# Side-chain replacements in a minibinder against a Buchnera lipoyl-binding domain

An exposed lysine, the conserved attachment point for the lipoyl cofactor, marked one edge of the binding site. The target was the lipoyl-binding domain of the dihydrolipoyllysine-residue succinyltransferase component of the 2-oxoglutarate dehydrogenase complex from Buchnera aphidicola subsp. Baizongia pistaciae.

Target sequence: IINIFIPDLPESVTDATIIKWHKKKGDKVQEDTILVDIETDKVILEIPSPSDGILNSIIADKGKIVLPGQVIGTLLKIG

Starting 68-residue minibinder: MEYYRYYKRILYREAGDPRTYRFFSDFFDRVAYQYYRAGLSERYIARVLKRLLRSIIRAIRRRRRRRQ

The two are predicted to dock like this:
Amino acid sequence: IINIFIPDLPESVTDATIIKWHKKKGDKVQEDTILVDIETDKVILEIPSPSDGILNSIIADKGKIVLPGQVIGTLLKIG
Amino acid sequence: MEYYRYYKRILYREAGDPRTYRFFSDFFDRVAYQYYRAGLSERYIARVLKRLLRSIIRAIRRRRRRRQ
């Protein structure tokens, strides 16, 4: 199980919003597949999958406000 | 880490001033450190930082067009 994190943000950026998940629970994904788009006040960040696996859970869904370092989903690693 | 210095050099060129550079350079450092501590590979971190760099450059260029 690998945690999918919101990256740490500069002090002037206090939170982020989930724009959309490109995959759903149970989907098989490959390394570098884009899993989720996150919007901050300054930039939009695309979070790729760190490995081949299955998207195990979505903890913070579209429209949720999330904090730096927050776990927003989990991946079940294959291999 | 050659990719890290390369990305920082591009950011320095695109920022156009020291305050902007320091701000986004700090963003890079925070992301890299957090993911490194989480045990994520250098390859993965490099890809995340590349995407972040692209987003930052777009934001900087958009701000400059609004000024002029």
């Amino acid at each position: 199980i690998i945690n999918i994190f919101i990256p740490d943000l500069p002090e002037s950026v206090t939170d982020a919003t989930i724009i959309k998940w490109h995959k759903k629970k149970g989907d098989k994904v490959q390394e570098d597949t884009i899993l989720v788009d996150i919007e901050t006040d300054k930039v939009i960040l695309e979070i790729p999958s760190p490995s081949d696996g299955i998207l195990n859970s979505i903890i913070a869904d579209k429209g949720k406000i999330v904090l730096p370092g927050q776990v927003i989903g989990t991946l079940l690693k294959i291999g | 880490m050659e990719y890290y210095r390369y990305y920082k050099r591009i950011l320095y060129r695109e920022a156009g001033d020291p305050r902007t550079y320091r701000f986004f350079s700090d963003f890079f450092d925070r992301v890299a450190y957090q993911y490194y501590r989480a045990g994520l590979s250098e390859r993965y971190i490099a890809r995340v930082l590349k995407r972040l760099l692209r987003s930052i450059i777009r934001a900087i260029r958009r701000r400059r067009r609004r000024r002029q």

All structures and outcomes were computed from models of the interface, not measured. Each step was compared with the parent sequence, the best design up to that point. Residues belong to the binder unless assigned to the target.

Step 1. Arg30→His in helix 2 left predicted binding unchanged. Histidine lay against target Leu9 and Pro10 but gave up the salt bridge to target Asp8, suggesting that this charge pair was dispensable here. The replacement was not kept.

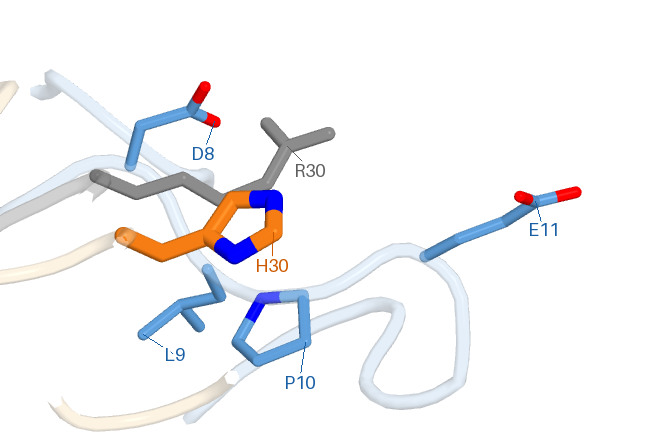
Arg30→His beside target Asp8, Leu9 and Pro10, with the old side chain gray, the new one orange and target residues blue. Only one of the repeated predictions is pictured each time, with dashes for its possible hydrogen bonds; the text counts only contacts that most of the models share.

Step 2. Phe27→Asp, Gln34→His, Arg43→Met and Ser55→Phe greatly reduced predicted binding. No reliable complex emerged. Phe27 had rested on target Leu9, Pro10 and Val43, a nonpolar patch probably ill suited to aspartate, although the other replacements may have contributed.

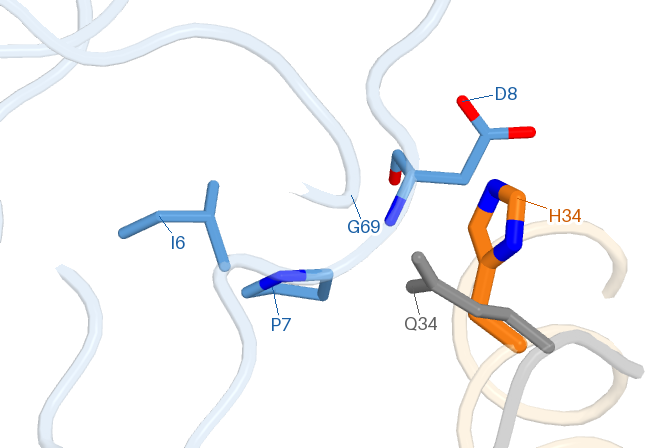
Gln34→His, overlaid on the parent pose, near target Pro7 and Asp8.

Step 3. With Val31→Met in helix 2, predicted binding stayed about the same. Methionine still touched target Pro7 and also reached target Leu45, but Leu52 lost its contact there, possibly offsetting the gain. Valine was retained.

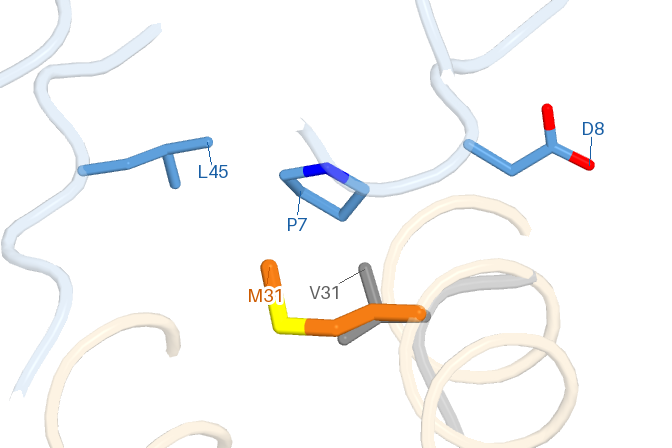
Val31→Met near target Pro7 and Leu45.

Step 4. Predicted binding was reduced by Ser55→Tyr and Ala59→Asp in helix 3. Serine had hydrogen-bonded to the backbone of target Ile44, where a bulky ring may not have fitted, but the variant could not be placed reliably.

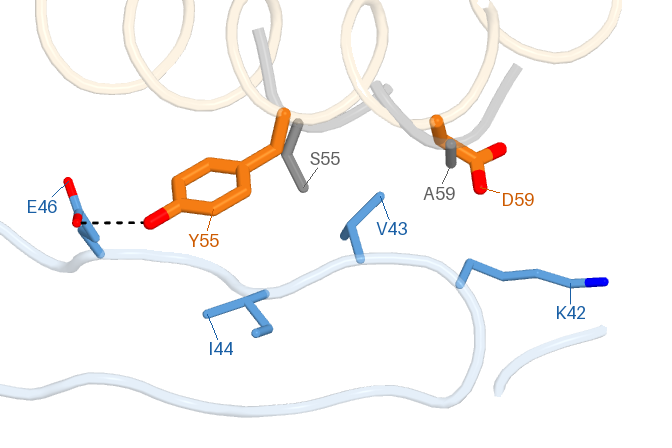
Ser55→Tyr and Ala59→Asp near target Lys42, Val43 and Ile44.

Step 5. Arg62→Lys in helix 3 made no appreciable difference to predicted binding. The positive charge was preserved, and neither residue touched the target consistently. The parent sequence stood.

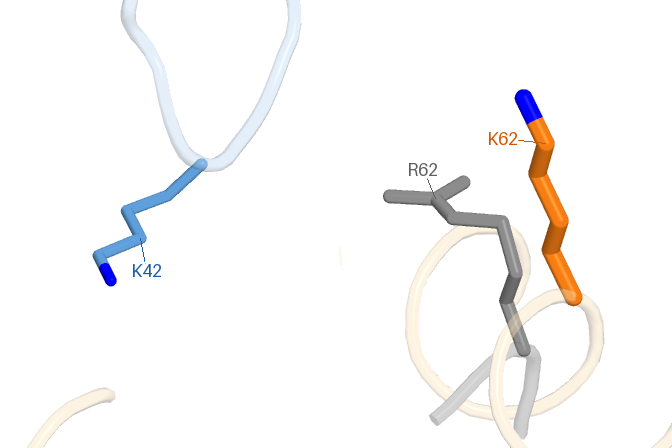
Arg62→Lys near target Lys42.

Step 6. Gln34→Ser in helix 2 greatly improved predicted binding and was carried forward. Like glutamine, serine contacted target Pro7 and Asp8 and hydrogen-bonded to the latter's backbone. Arg30 gained packing and a backbone hydrogen bond with target Leu9, while Leu40 reached target Phe5. The shorter side chain plausibly let the helix settle closer.

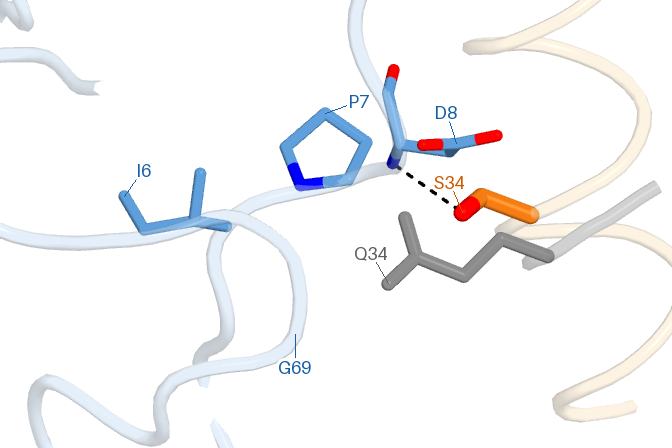
Gln34→Ser near target Pro7 and Asp8.

Step 7. Together, Phe23→Asn, Ser34→Lys, Tyr35→Leu and Ala59→Tyr sharply reduced predicted binding. The binder's placement became uncertain. Possible causes included lengthening residue 34 and removing the aromatic rings that had covered target Phe5, Pro7, Pro10 and Lys42.

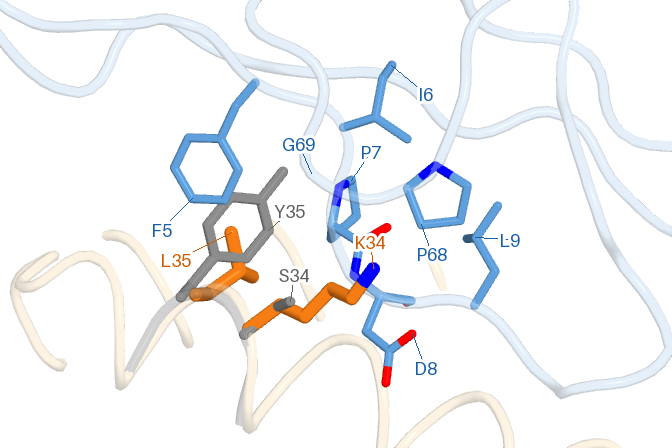
Ser34→Lys and Tyr35→Leu, overlaid on the parent pose, near target Phe5, Pro7 and Asp8.

Step 8. Arg47→Gly, Val48→Lys, Leu52→Ser and Arg63→Gln, all in helix 3, greatly reduced predicted binding. No dependable pose remained. The set removed a salt bridge to target Asp32 and put polar groups where nonpolar ones had met target Pro48 and Leu45; either change could have mattered.

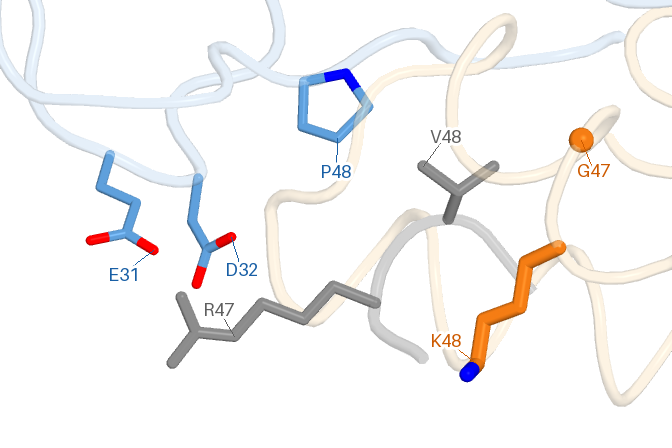
Arg47→Gly and Val48→Lys, overlaid on the parent pose, near target Asp32 and Pro48.

Step 9. Phe24→Tyr in helix 2 and Arg63→Glu in helix 3 improved predicted binding, giving a new parent sequence. Phenylalanine had packed against target Val43, whereas tyrosine only grazed it, and residue 63 had no stable contact in either form. Arg62 gained a hydrogen bond to the backbone of target Lys42 as Phe23 left that lysine. These contacts did not clearly explain the gain.

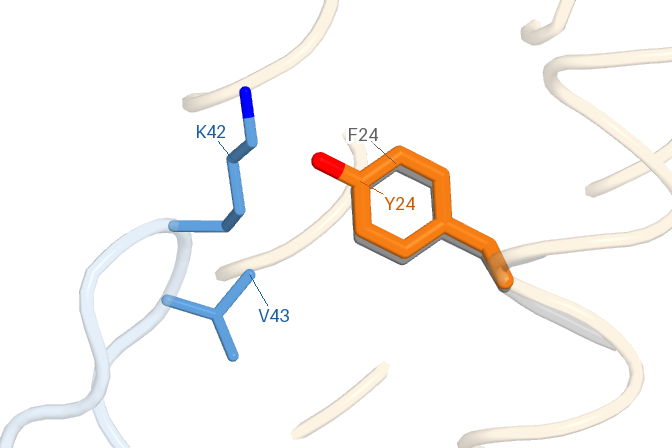
Phe24→Tyr near target Lys42 and Val43.

Step 10. Pairing Ala38→Arg with Leu52→Phe reduced predicted binding. Residue 38 stayed on target Phe5, and Phe52 extended from target Leu45 onto target Val43, which Phe27 no longer touched. The Arg30 salt bridge and Arg62 hydrogen bond also disappeared, so the added bulk may have unsettled neighbouring contacts.

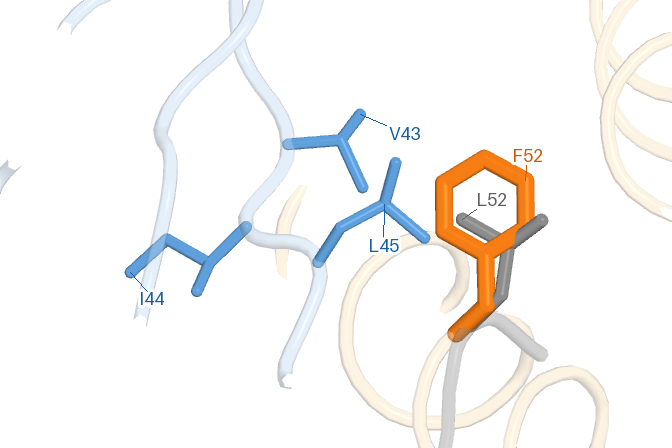
Leu52→Phe near target Val43 and Leu45.

Step 11. After Arg30→Lys, Tyr35→Gln, Leu52→Pro and Ile56→Glu, predicted binding was much reduced. The model gave no trustworthy arrangement. Proline may have disrupted helix 3, and glutamate was probably a poor substitute for isoleucine against target Val43.

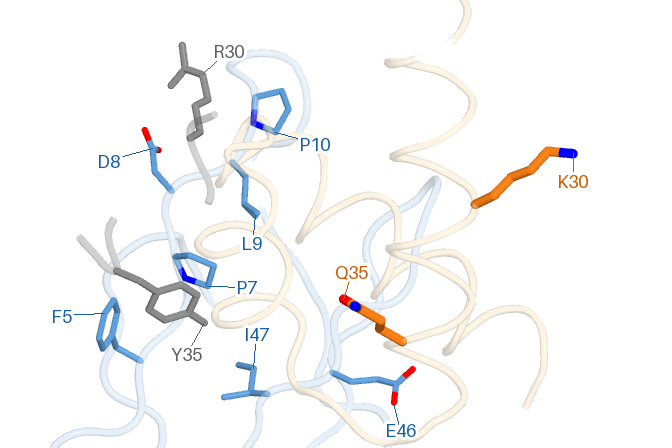
Arg30→Lys and Tyr35→Gln, overlaid on the parent pose, near target Phe5, Pro7 and Asp8.

Step 12. Arg30→Tyr reduced predicted binding. Tyrosine preserved the packing on target Asp8, Leu9 and Pro10 but made neither the salt bridge nor the backbone hydrogen bond. Phe23 and Arg62 also lost contacts. Since histidine had been tolerated in an earlier parent, charge loss alone seemed an insufficient explanation.

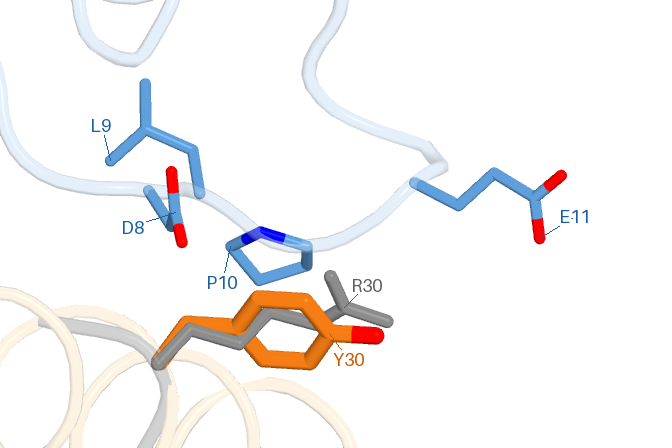
Arg30→Tyr near target Asp8, Leu9 and Pro10.

Step 13. Phe27→Ser with Arg47→Gln brought a large reduction in predicted binding. The complex was no longer well defined. Likely contributors were the loss of a ring spanning target Leu9, Pro10, Thr40 and Val43 and of the charge paired with target Asp32.

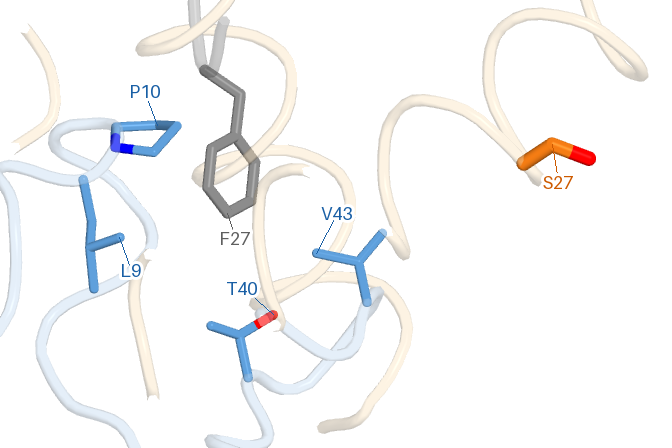
Phe27→Ser, overlaid on the parent pose, near target Leu9, Pro10, Thr40 and Val43.

Step 14. With Asp26→Phe and Val48→Met, predicted binding was reduced. Phe26 gained packing on target Pro10, but methionine only brushed target Pro48, where valine had sat firmly, and Arg51 lost packing on target Glu46. Poorer seating of helix 3 may have outweighed the gains on helix 2.

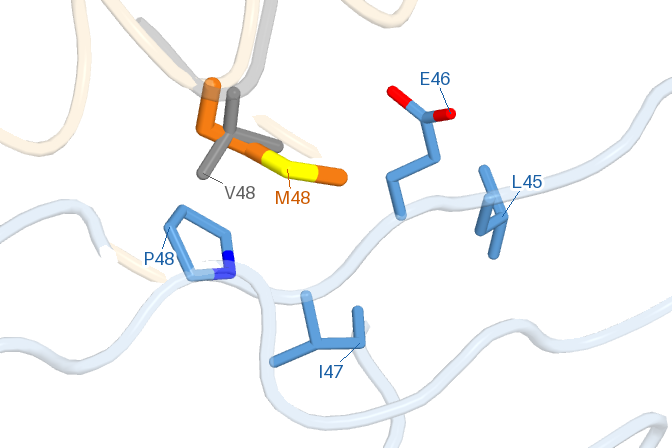
Val48→Met near target Glu46, Ile47 and Pro48.

Step 15. Tyr7→Phe, Arg22→Ala, Phe27→Met and Leu40→Phe improved predicted binding, and all four entered the parent sequence. In the loop between helices 2 and 3, Leu40 had only skimmed target Pro50, whereas phenylalanine engaged target Ile2, Phe5 and Pro50. Met27 kept contact with target Pro10 and Val43, and residues 7 and 22 had no steady partners. The broader loop packing may have outweighed hydrogen bonds lost by Arg30 and Arg62, but no replacement was tested alone.

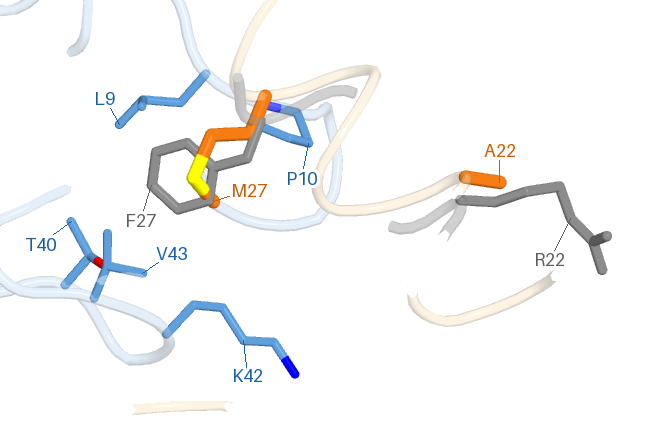
Phe27→Met and Arg22→Ala, with target Leu9, Pro10 and Val43.

Step 16. Met27→Phe and Val31→Leu reduced predicted binding. The restored ring added contacts with target Leu9 and Leu45, and residue 31 stayed on target Pro7. The contacts did not account for the loss, although two enlarged neighbours on helix 2 might have crowded each other.

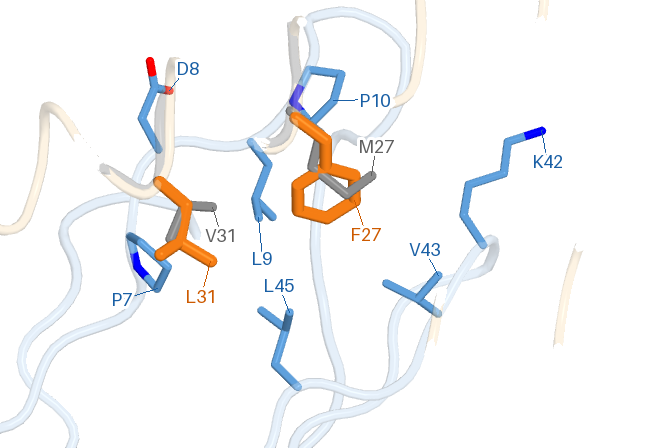
Met27→Phe and Val31→Leu near target Pro7, Leu9 and Leu45.

Step 17. Val31→Leu with Leu52→Phe left predicted binding unchanged, and neither was adopted. Both new side chains packed against target Leu45, with Phe52 also reaching target Ile47. Arg51 took over the salt bridge to target Asp32 from Arg47, suggesting a rearrangement without net benefit.

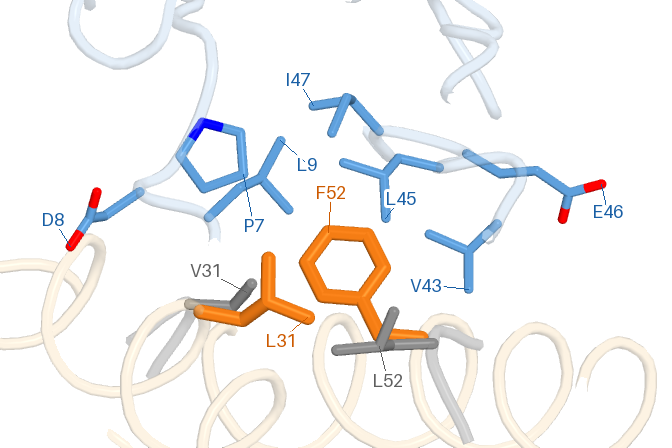
Val31→Leu and Leu52→Phe near target Pro7, Leu45 and Ile47.

Step 18. Combining Val31→Arg, Ser34→Arg, Tyr35→Met and Arg43→His greatly reduced predicted binding. The binder had no convincing position. Two long, charged side chains probably fitted poorly where valine and serine had met target Pro7, and the arginine paired with target Glu31 was gone.

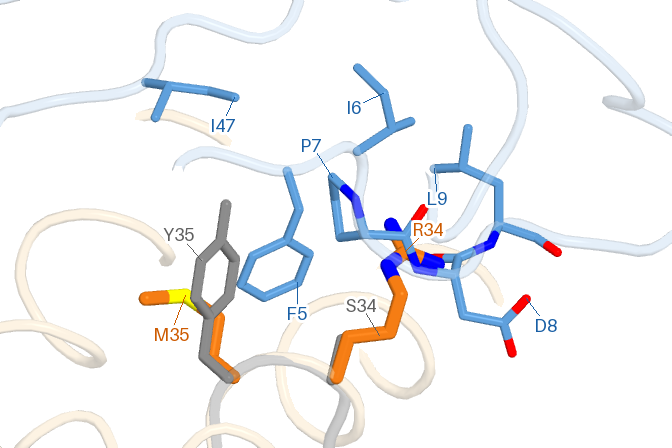
Ser34→Arg and Tyr35→Met, overlaid on the parent pose, near target Phe5, Pro7 and Asp8.

Step 19. Following Ala38→Arg and Ser55→Ala, predicted binding was essentially unchanged, so the parent sequence remained. Arg38 stayed against target Phe5, while residue 55 traded its hydrogen bond to the backbone of target Ile44 for packing on target Val43. Target Asp8 lost its salt bridge with Arg30 but gained a hydrogen bond from Ser34, perhaps in compensation.

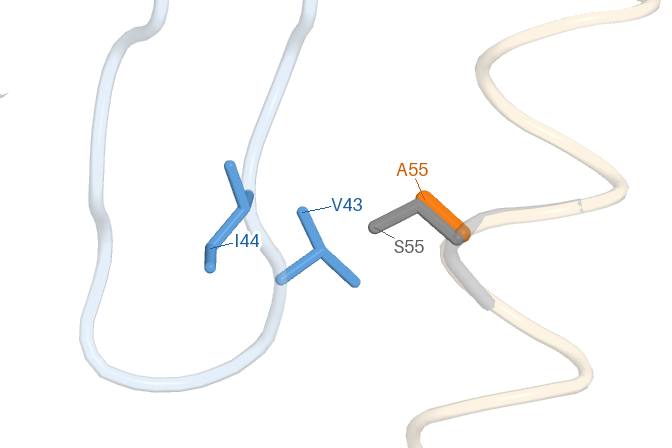
Ser55→Ala near target Val43 and Ile44.

The best design overall came from step 15 and had greatly improved predicted binding relative to the start. It carried Tyr7→Phe, Arg22→Ala, Phe24→Tyr, Phe27→Met, Gln34→Ser, Leu40→Phe and Arg63→Glu, and its interface was modelled with confidence.

Final sequence: MEYYRYFKRILYREAGDPRTYAFYSDMFDRVAYSYYRAGFSERYIARVLKRLLRSIIRAIRRERRRRQ

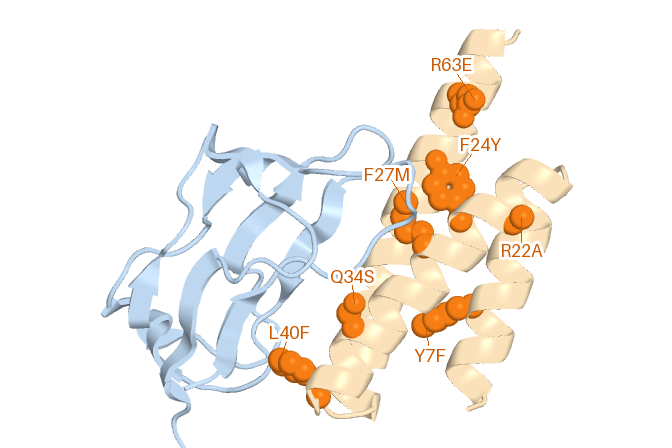
The final complex, with the target pale blue, the binder pale orange and side chains that differ from the start as orange spheres.

Against this target, the predictions favored nonpolar cover for a proline-rich surface. Phe23 and Met27 met target Pro10, Val31 and Tyr35 met target Pro7, and Tyr44 and Val48 met target Pro48. The clearest single preference was a small serine at position 34, beside the backbone of target Asp8. An aromatic ring at position 40, spanning target Ile2, Phe5 and Pro50, was favored as part of a group of replacements. Along helix 3, arginines 43, 47, 51 and 54 complemented the acidic target residues Glu31, Asp32 and Glu46.

The predictions disfavored tyrosine in place of Arg30, along with combinations that put polar or charged residues at positions 27, 31 or 48, long basic residues at 34, or serine or proline at 52. Variants with extra bulk at 31, 48 or 52 did no better than their parents, so fit appeared to matter more than added contact.